# Mutations in a nanobody against 2'-deoxynucleoside 5'-phosphate N-hydrolase 1

The target is 2'-deoxynucleoside 5'-phosphate N-hydrolase 1, possibly one domain of it.

Target sequence, numbered sequentially: MKAYITCPISHTRERLNLLPEIKKIVEARGIEAFVFKEGGTPEEIFQRDYRELKTSDLLIAEVSERSHGVGIEIGLSYALGLKRILLIERGQYVSKLAEGIPDTILIEYKDSQELKELLDNALK

Starting nanobody, numbered the same way: EVQLVESGGGLVQAGGSLRLFCAASGFTSDYKYTAWLRQAPGKRREWVALIWKDGILMYADSVKDRFTISRDNAKNTVSLQMNSLKPEDTAIYFCARSPPGAPDLWGQGTQVTVSS

Folding the sequences together gives this model.
Amino acid sequence: MKAYITCPISHTRERLNLLPEIKKIVEARGIEAFVFKEGGTPEEIFQRDYRELKTSDLLIAEVSERSHGVGIEIGLSYALGLKRILLIERGQYVSKLAEGIPDTILIEYKDSQELKELLDNALK
Amino acid sequence: EVQLVESGGGLVQAGGSLRLFCAASGFTSDYKYTAWLRQAPGKRREWVALIWKDGILMYADSVKDRFTISRDNAKNTVSLQMNSLKPEDTAIYFCARSPPGAPDLWGQGTQVTVSS
């Protein structure tokens, strides 16, 4: 099983710091993890992201801030048949379109410690 | 043709138990997971439990330690054992499965009603 892990990148580093911890939790369960990478031309980024999503079973996306990139990844995950786990900070708004995708797992958290606990408890 | 058919729903008293079954047919062996979801009146459909093809399990926090998802490959079924049922567990329960490269397919659902 393989997970694709992502968050908004362009205007906050707080969410970016969560990705190594999410990766660690996922890998502790024997799940292969790909963490979203910047770098390359727009075409290279999209081709890499699409290839990694297509070979993944699970999307784990931090969604506390709006991001066109994360939105595209969520949409592709539905079409490609991935399971979605969306991580959202308490008090933040998730897009109605993303809310409308059926069978999405939404984990609401107050801080990074609770996020780690809730995600770890969701995975058995 | 691929199908998912849920069964085992019914009326049960609070504190009781119920076992749901999802019969899957027509799927190739390369499906990714099977999930149980539920939808209560006036509420959004929410996930309940999931079993990955490789055997990894996931549970919603609200049902952890009360519900158990399991698979019977000989019968091509996935089941949900529901213990310590609460009125809040009242919902239509749906089975869903992800074929490779395509969105989930859904069953028709089975009603579970938990009386106080």
């Amino acid at each position: 099983m393989k997970a694709y892990i992502t968050c908004p990148i362009s205007h906050t580093r707080e969410r970016l710091n969560l990705l190594p911890e999410i990766k660690k939790i996922v890998e502790a369960r024997g799940i292969e993890a790909f963490v979203f990478k910047e770098g390359g031309t727009p075409e290279e980024i999209f081709q890499r992201d699409y290839r990694e999503l297509k070979t993944s079973d699970l999307l784990i996306a931090e969604v506390s801030e709006r991001s066109h990139g994360v939105g595209i990844e969520i949409g592709l995950s539905y079409a490609l048949g991935l399971k979605r786990i969306l991580l959202i900070e308490r008090g933040q708004y998730v897009s109605k379109l993303a809310e409308g995708i059926p069978d999405t797992i939404l984990i609401e958290y107050k801080d990074s410690q609770e996020l780690k606990e809730l995600l770890d408890n969701a995975l058995k | 043709e691929v199908q998912l058919v849920e069964s085992g729903g019914g009326l049960v008293q609070a504190g009781g138990s119920l076992r749901l079954f999802c019969a899957a047919s027509g799927f190739t062996s390369d499906y990714k997971y099977t999930a149980w979801l539920r939808q209560a009146p006036g509420k959004r459909r929410e996930w309940v439990a999931l079993i990955w093809k490789d055997g990894i399990l996931m549970y919603a926090d609200s049902v952890k330690d009360r519900f158990t998802i399991s698979r019977d490959n000989a019968k091509n079924t996935v089941s949900l054992q529901m213990n310590s049922l609460k009125p809040e567990d009242t919902a239509i329960y749906f089975c869903a499965r992800s074929p490779p490269g395509a969105p989930d397919l859904w069953g028709q659902g089975t009603q579970v009603t938990v009386s106080s």

All structures and binding outcomes described here are computed, not measured, and none should be read as an experimental finding.

## Tyr59 to Phe and Pro103 to Ser

This design changes Tyr59 in CDR2 to Phe and Pro103 in CDR3 to Ser. Together the mutations are predicted to impair binding, and the running best stays as it was. Tyr59 has only slight contact with the target's Ala122 and Lys124, whereas Pro103 sits against Tyr78 and Ala79. The new contacts cannot be read reliably. Losing proline's compact nonpolar ring may contribute, but the two effects are not separated.

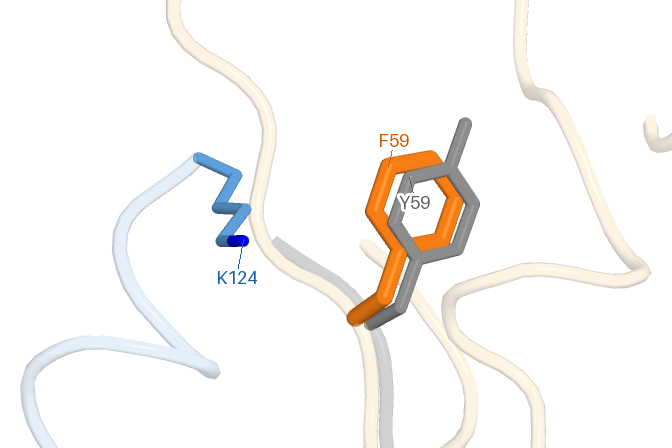
Tyr59 to Phe near target residue Lys124, with the old side chain gray, the new one orange and the target blue. Dashes in these pictures mark polar contacts in a single prediction; a bond that most other predictions lack is treated as absent in the text.

## Lys32 to His

Here Lys32 in CDR1 becomes His. The modelled interface deteriorates sharply, so the mutation is dropped. In the running best, the Lys32 side chain hydrogen-bonds to the backbone of the target's Ser56 and lies against Asp57. The model finds no dependable placement for His. Histidine is shorter and mostly uncharged at neutral pH, so it probably serves this spot beside an acidic residue less well.

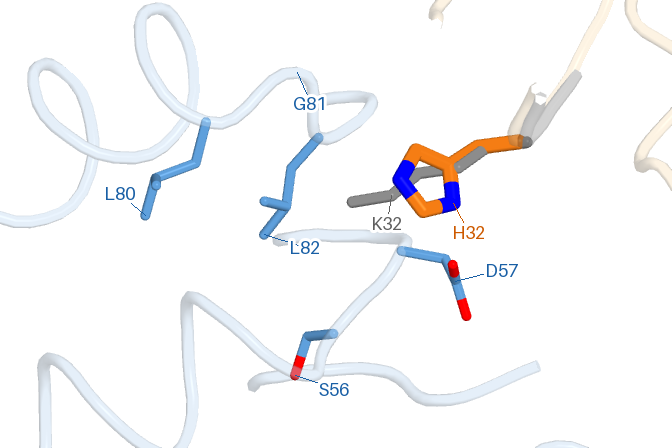
Lys32 to His, laid onto the earlier design's pose, with target residues Ser56, Asp57, Leu80, Gly81 and Leu82.

## Tyr33 to Leu and Asp54 to Tyr

Tyr33 in CDR1 changes to Leu, and Asp54 in CDR2 to Tyr. The pair brings a large predicted loss and is not carried forward. Before the change, Tyr33 rests on the target's Lys83, while Asp54 only grazes Met1. Leu has no aromatic ring to lay against the lysine, which may matter, but the variant's pose is uncertain and the design cannot say which mutation does the harm.

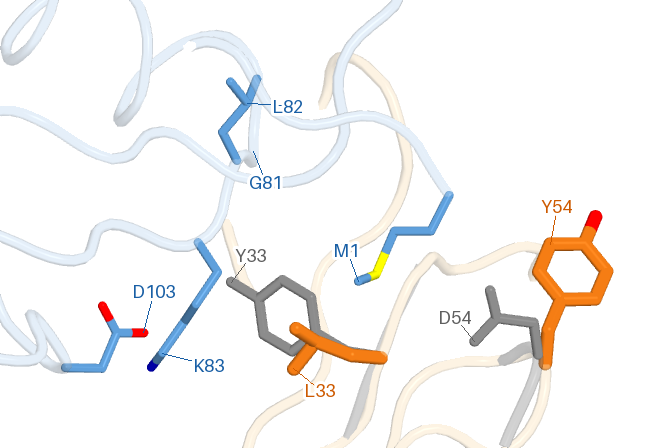
Tyr33 to Leu and Asp54 to Tyr, laid onto the earlier design's pose, with target residues Met1, Gly81, Leu82, Lys83 and Asp103.

## Lys32 to Arg and Ala102 to Glu

This design pairs Lys32 to Arg in CDR1 with Ala102 to Glu in CDR3. It is computed to be unfavorable, and the running best is kept. Lys32 starts with its hydrogen bond to the Ser56 backbone and its contact with Asp57; Ala102 forms a backbone-to-backbone hydrogen bond with the target's Gly81. Neither replacement is placed with confidence. Arg keeps the positive charge, so charge alone does not account for the result; the bulkier Glu may strain the close approach at 102.

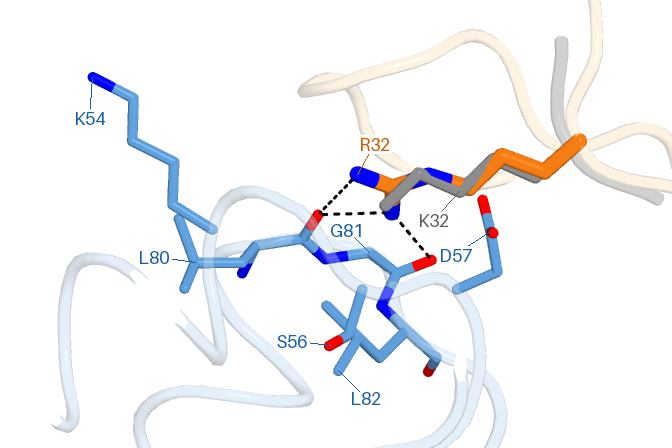
Lys32 to Arg, with target residues Lys54, Ser56, Asp57, Leu80, Gly81 and Leu82.

## Trp52 to Phe and Leu57 to Met

Two CDR2 residues change: Trp52 to Phe and Leu57 to Met. The modelled interface improves, and both mutations enter the running best. Phe52 keeps Trp52's contacts with the target's Met1, Asp57, Leu58 and Lys83, and residue 57 keeps its backbone-to-backbone hydrogen bond with Lys124. Elsewhere, the binder's Asp54 gains a hydrogen bond to the Met1 backbone and Tyr33 reaches Leu82, while Ser98 loses its hydrogen bond to the Gly81 backbone. Binder Lys64 also no longer crowds the like-charged Lys124, which may help. The gain belongs to the pair.

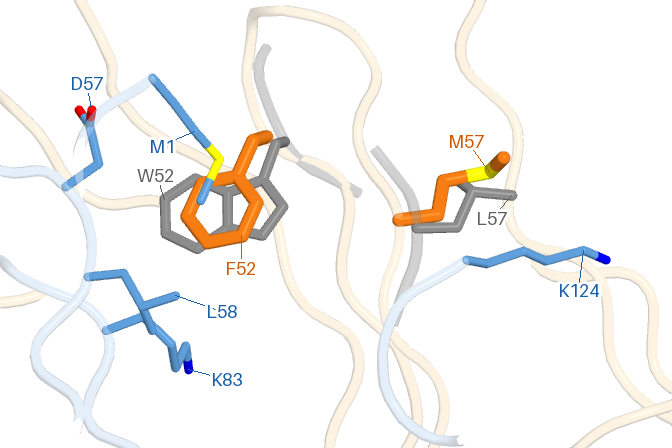
Trp52 to Phe and Leu57 to Met, with target residues Met1, Asp57, Leu58, Lys83 and Lys124.

## Pro100 to Ile and Ala102 to Arg

Both mutations fall in CDR3: Pro100 to Ile and Ala102 to Arg. The prediction is much worse, and the running best stands. Pro100 has no steady contact with the target, whereas Ala102 lightly touches Tyr78, Ala79, Leu80 and Gly81. The variant yields no trustworthy pose. Arg's much larger side chain may not fit where alanine sits so close, though the Ile mutation could also contribute.

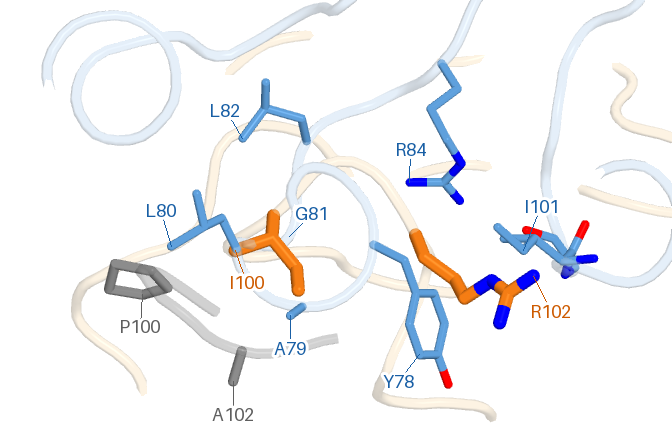
Pro100 to Ile and Ala102 to Arg, laid onto the earlier design's pose, with target residues including Tyr78, Ala79, Leu80 and Gly81.

## Ala102 to Trp

Ala102 in CDR3 now changes alone, to Trp. Binding is again predicted to be strongly impaired, and alanine is retained. The small side chain has been making light contact with target residues 78 to 81, and the model cannot settle Trp in its place. Since Trp is uncharged, size is the likelier problem here, and that reading also fits the designs carrying Glu or Arg.

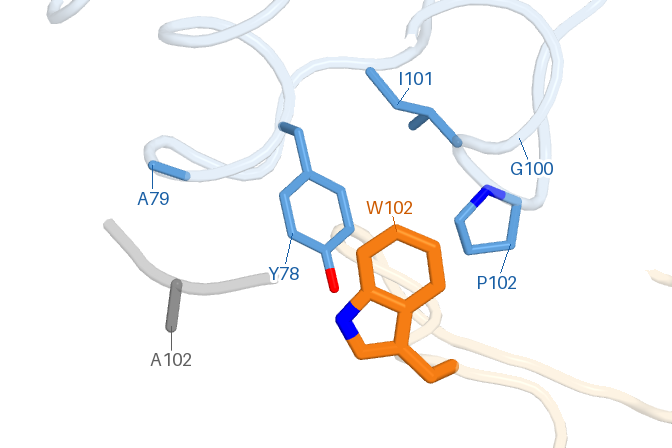
Ala102 to Trp, laid onto the earlier design's pose, with target residues Tyr78, Ala79, Gly100, Ile101 and Pro102.

## Tyr59 to Asp

In CDR2, Tyr59 becomes Asp. The mutation is computed to be favorable and joins the running best. Tyr59 lies against the target's Lys124 and makes a backbone-to-backbone hydrogen bond with Ala122. Asp59 keeps that hydrogen bond but gives up the packing, and two contacts elsewhere disappear: Tyr33 with Leu82, and Arg44 with Glu99. A negative charge in the neighborhood of Lys124 is a plausible source of the gain, although this pose shows no salt bridge.

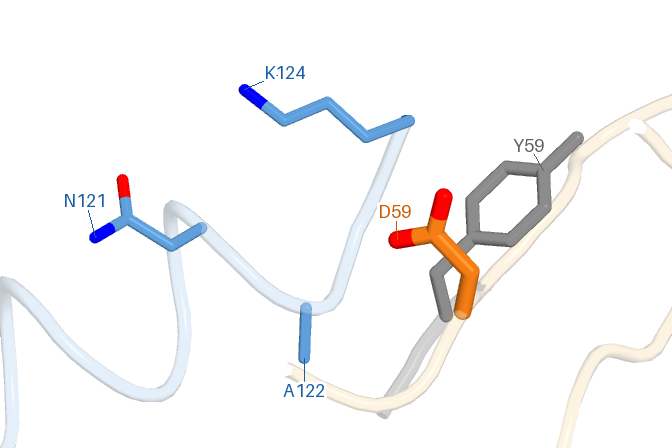
Tyr59 to Asp, with target residues Asn121, Ala122 and Lys124.

## Met58 to Leu

Met58, also in CDR2, is replaced by Leu. This gives a predicted loss, so methionine stays. Met58 touches the target's Ile85, Ile105, Ala122 and Leu123; Leu58 keeps only Ile85 and Leu123. Both side chains are nonpolar, so the difference probably lies in shape, with the longer, unbranched methionine covering more of this greasy patch.

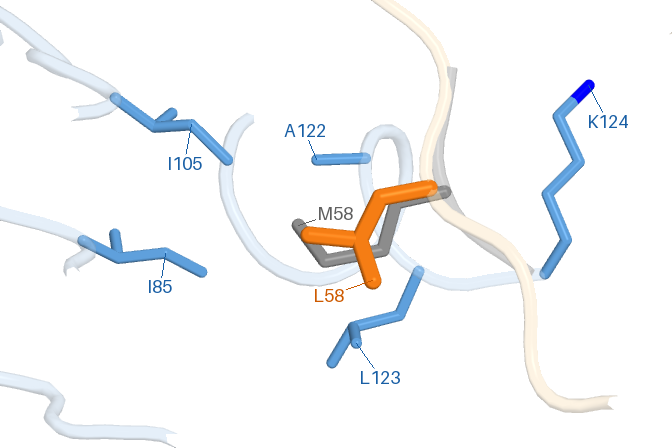
Met58 to Leu, with target residues Ile85, Ile105, Ala122, Leu123 and Lys124.

## Leu50 to Arg

Leu50 in CDR2 changes to Arg. The modelled interface deteriorates severely, and the mutation is rejected. Leu50 packs against the target's Lys83, but the arginine's position cannot be modelled with confidence. Bringing a positive charge toward a lysine is likely to be repulsive.

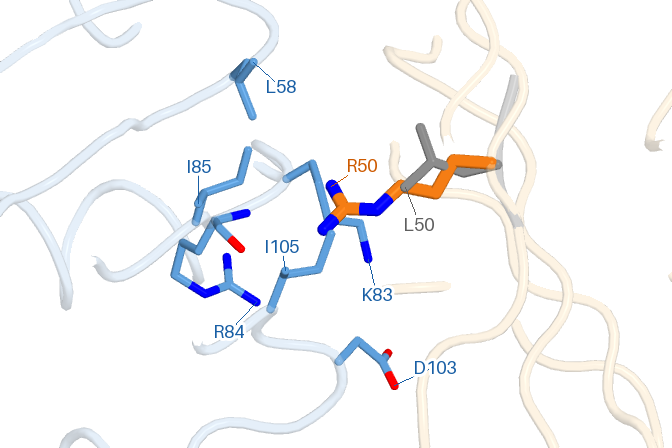
Leu50 to Arg, laid onto the earlier design's pose, with target residues Leu58, Lys83, Arg84, Ile85, Asp103 and Ile105.

## Leu50 to Ile

The same CDR2 position is changed from Leu to Ile. This mutation is predicted to improve binding and is carried forward. Ile50 keeps the contact with Lys83, and the binder's Tyr33 again reaches Leu82. Ile is as nonpolar as Leu and differs only in where it branches, so the contacts offer little explanation beyond a possibly better fit.

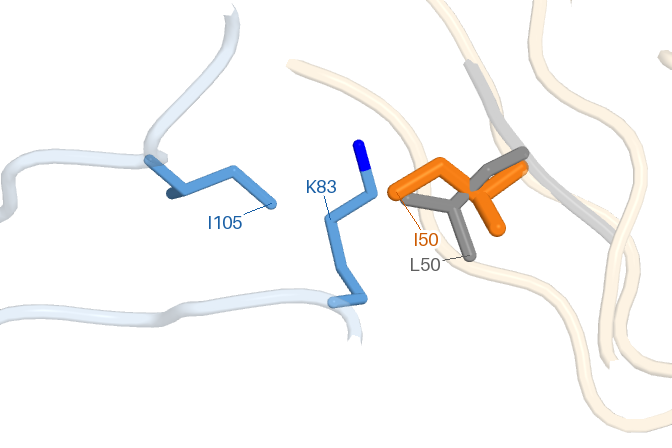
Leu50 to Ile, with target residues Lys83 and Ile105.

## Asp54 to Ser and Asp104 to Ala

Two acidic residues are replaced: Asp54 in CDR2 by Ser, and Asp104 in CDR3 by Ala. The result is a predicted gain, and both changes are kept. Ser54 gives up the hydrogen bond to the Met1 backbone and now only brushes that residue. Ala104 removes a negative charge that sat close to the target's Asp103, and easing this repulsion may outweigh the loss. Lys32 also gains contact with Gly81, while Tyr33 loses Leu82. The separate contributions remain unknown.

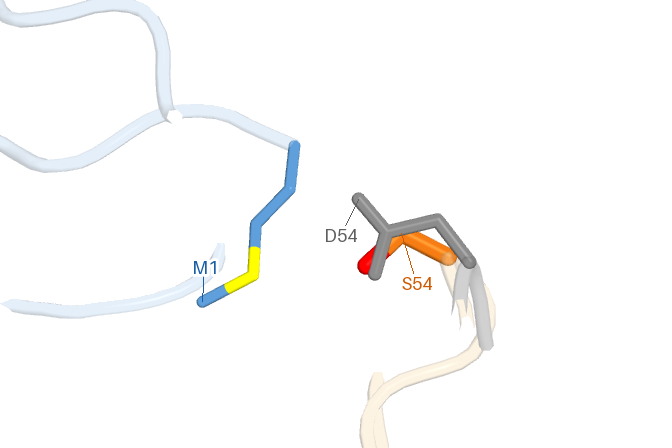
Asp54 to Ser, with target residue Met1.

## Phe52 to Asn and Ser98 to Leu

Phe52 in CDR2 becomes Asn, and Ser98 in CDR3 becomes Leu. Binding is predicted to suffer badly, leaving the running best unchanged. Phe52 covers Met1, Asp57, Leu58 and Lys83, while the Ser98 side chain hydrogen-bonds to the Gly81 backbone. No reliable new pose emerges. Asn lacks the aromatic surface and Leu cannot form the hydrogen bond, so either mutation could be costly.

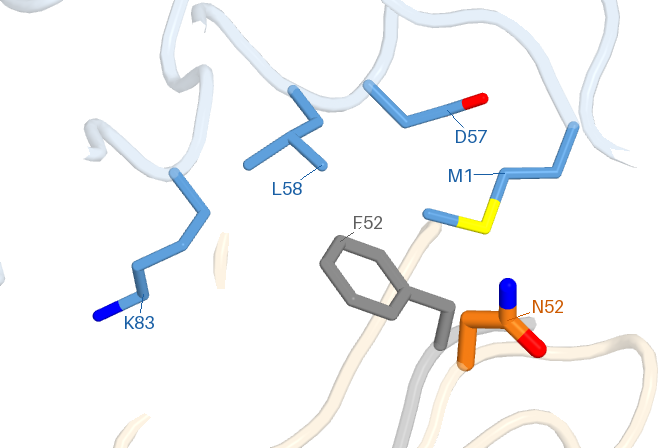
Phe52 to Asn, laid onto the earlier design's pose, with target residues Met1, Asp57, Leu58 and Lys83.

## Phe52 to Tyr and Ile56 to Asp

This design combines two CDR2 mutations, Phe52 to Tyr and Ile56 to Asp. It is computed to be highly unfavorable and goes no further. Phe52 holds the contacts just described, and Ile56 packs against the target's Met1 and Ile31. The variant's arrangement is unclear. Placing a charged Asp against two nonpolar side chains is a likely cost, but the added hydroxyl of Tyr52 cannot be excluded.

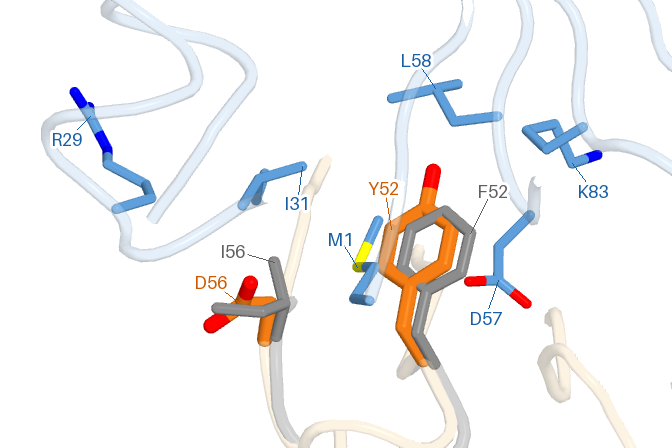
Phe52 to Tyr and Ile56 to Asp, laid onto the earlier design's pose, with target residues Met1, Arg29, Ile31, Asp57, Leu58 and Lys83.

## Pro103 to Leu

Pro103 in CDR3 is changed to Leu. The mutation is predicted to impair binding, and proline remains. Pro103 touches both Tyr78 and Ala79, whereas Leu103 keeps only Tyr78. The neighboring Ala102 also loses its backbone-to-backbone hydrogen bond with Ala79. New contacts appear from Tyr33, Trp47 and Pro100, but they evidently do not compensate in the model. Proline's compact shape may suit this site better.

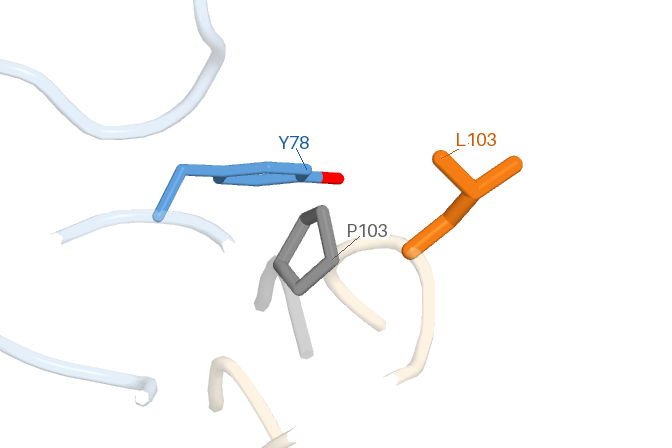
Pro103 to Leu, with the old binder laid onto the new pose and target residue Tyr78.

## Ala104 to Arg

Ala104 in CDR3 becomes Arg. Despite the opposite charge nearby, the modelled interface deteriorates greatly, and alanine is kept. Ala104 barely meets the target's Asp103; Arg104 packs against it and forms a salt bridge. Yet Ser98 loses its packing on Gly81, Pro103 loses Tyr78, and Ala102 loses its hydrogen bond with Ala79, while Gly101 gains one there. These losses may outweigh the salt bridge, but the contacts do not fully explain so large a drop.

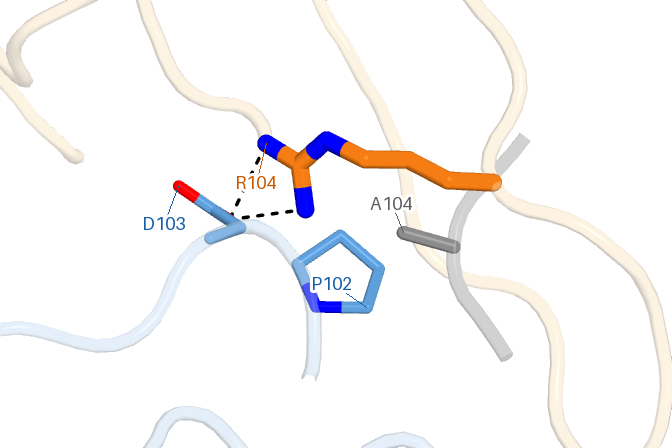
Ala104 to Arg, with target residues Pro102 and Asp103.

## The overall best design

The best design carries Ile50, Phe52, Ser54, Met57, Asp59 and Ala104, and is predicted to be far better than the start.

Its sequence: EVQLVESGGGLVQAGGSLRLFCAASGFTSDYKYTAWLRQAPGKRREWVAIIFKSGIMMDADSVKDRFTISRDNAKNTVSLQMNSLKPEDTAIYFCARSPPGAPALWGQGTQVTVSS

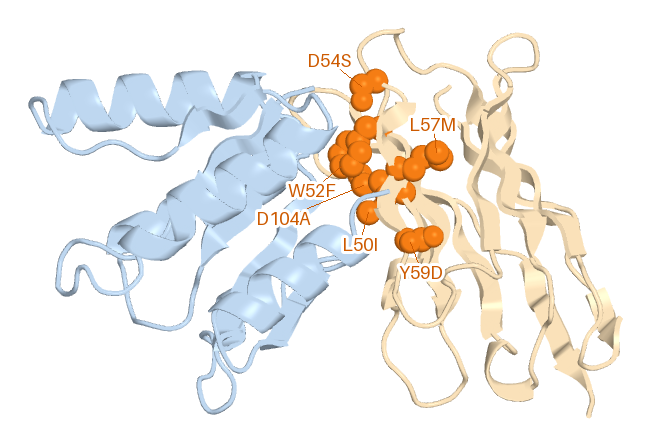
The whole final complex, with the target pale blue, the binder pale orange and the side chains that differ from the start shown as orange spheres.

## What this target wants from a binder

The predictions favor a largely nonpolar CDR2. Position 50 needs an uncharged aliphatic side chain against Lys83, with Ile preferred to Leu and Arg strongly disfavored. Phe52 spans Met1, Asp57, Leu58 and Lys83; its replacements by Asn and Tyr fail only in pairs, so their individual costs are uncertain. Ile56 suits Met1 and Ile31, and Met58 covers its nonpolar patch better than Leu. At position 59, acidic Asp is favored, and in the final pose it forms a salt bridge with Lys124.

In CDR1, Lys32 hydrogen-bonds to the backbone of Lys54 and Ser56. His is a poor substitute, and Arg is unproven because it was modelled only alongside Glu102. Tyr33 offers an aromatic surface to Lys83.

CDR3 approaches target residues 78 to 81 closely. It favors a small residue at 102, proline at 103 and probably Ser98, whose side chain hydrogen-bonds to the Gly81 backbone. Position 104 favors small, neutral Ala: Arg is harmful there even with a salt bridge, while the benefit of removing Asp is seen only together with Ser54.

The main things to avoid are bulk at 102, positive charge facing Lys83 and, more tentatively, negative charge beside Asp103 or against Met1 and Ile31.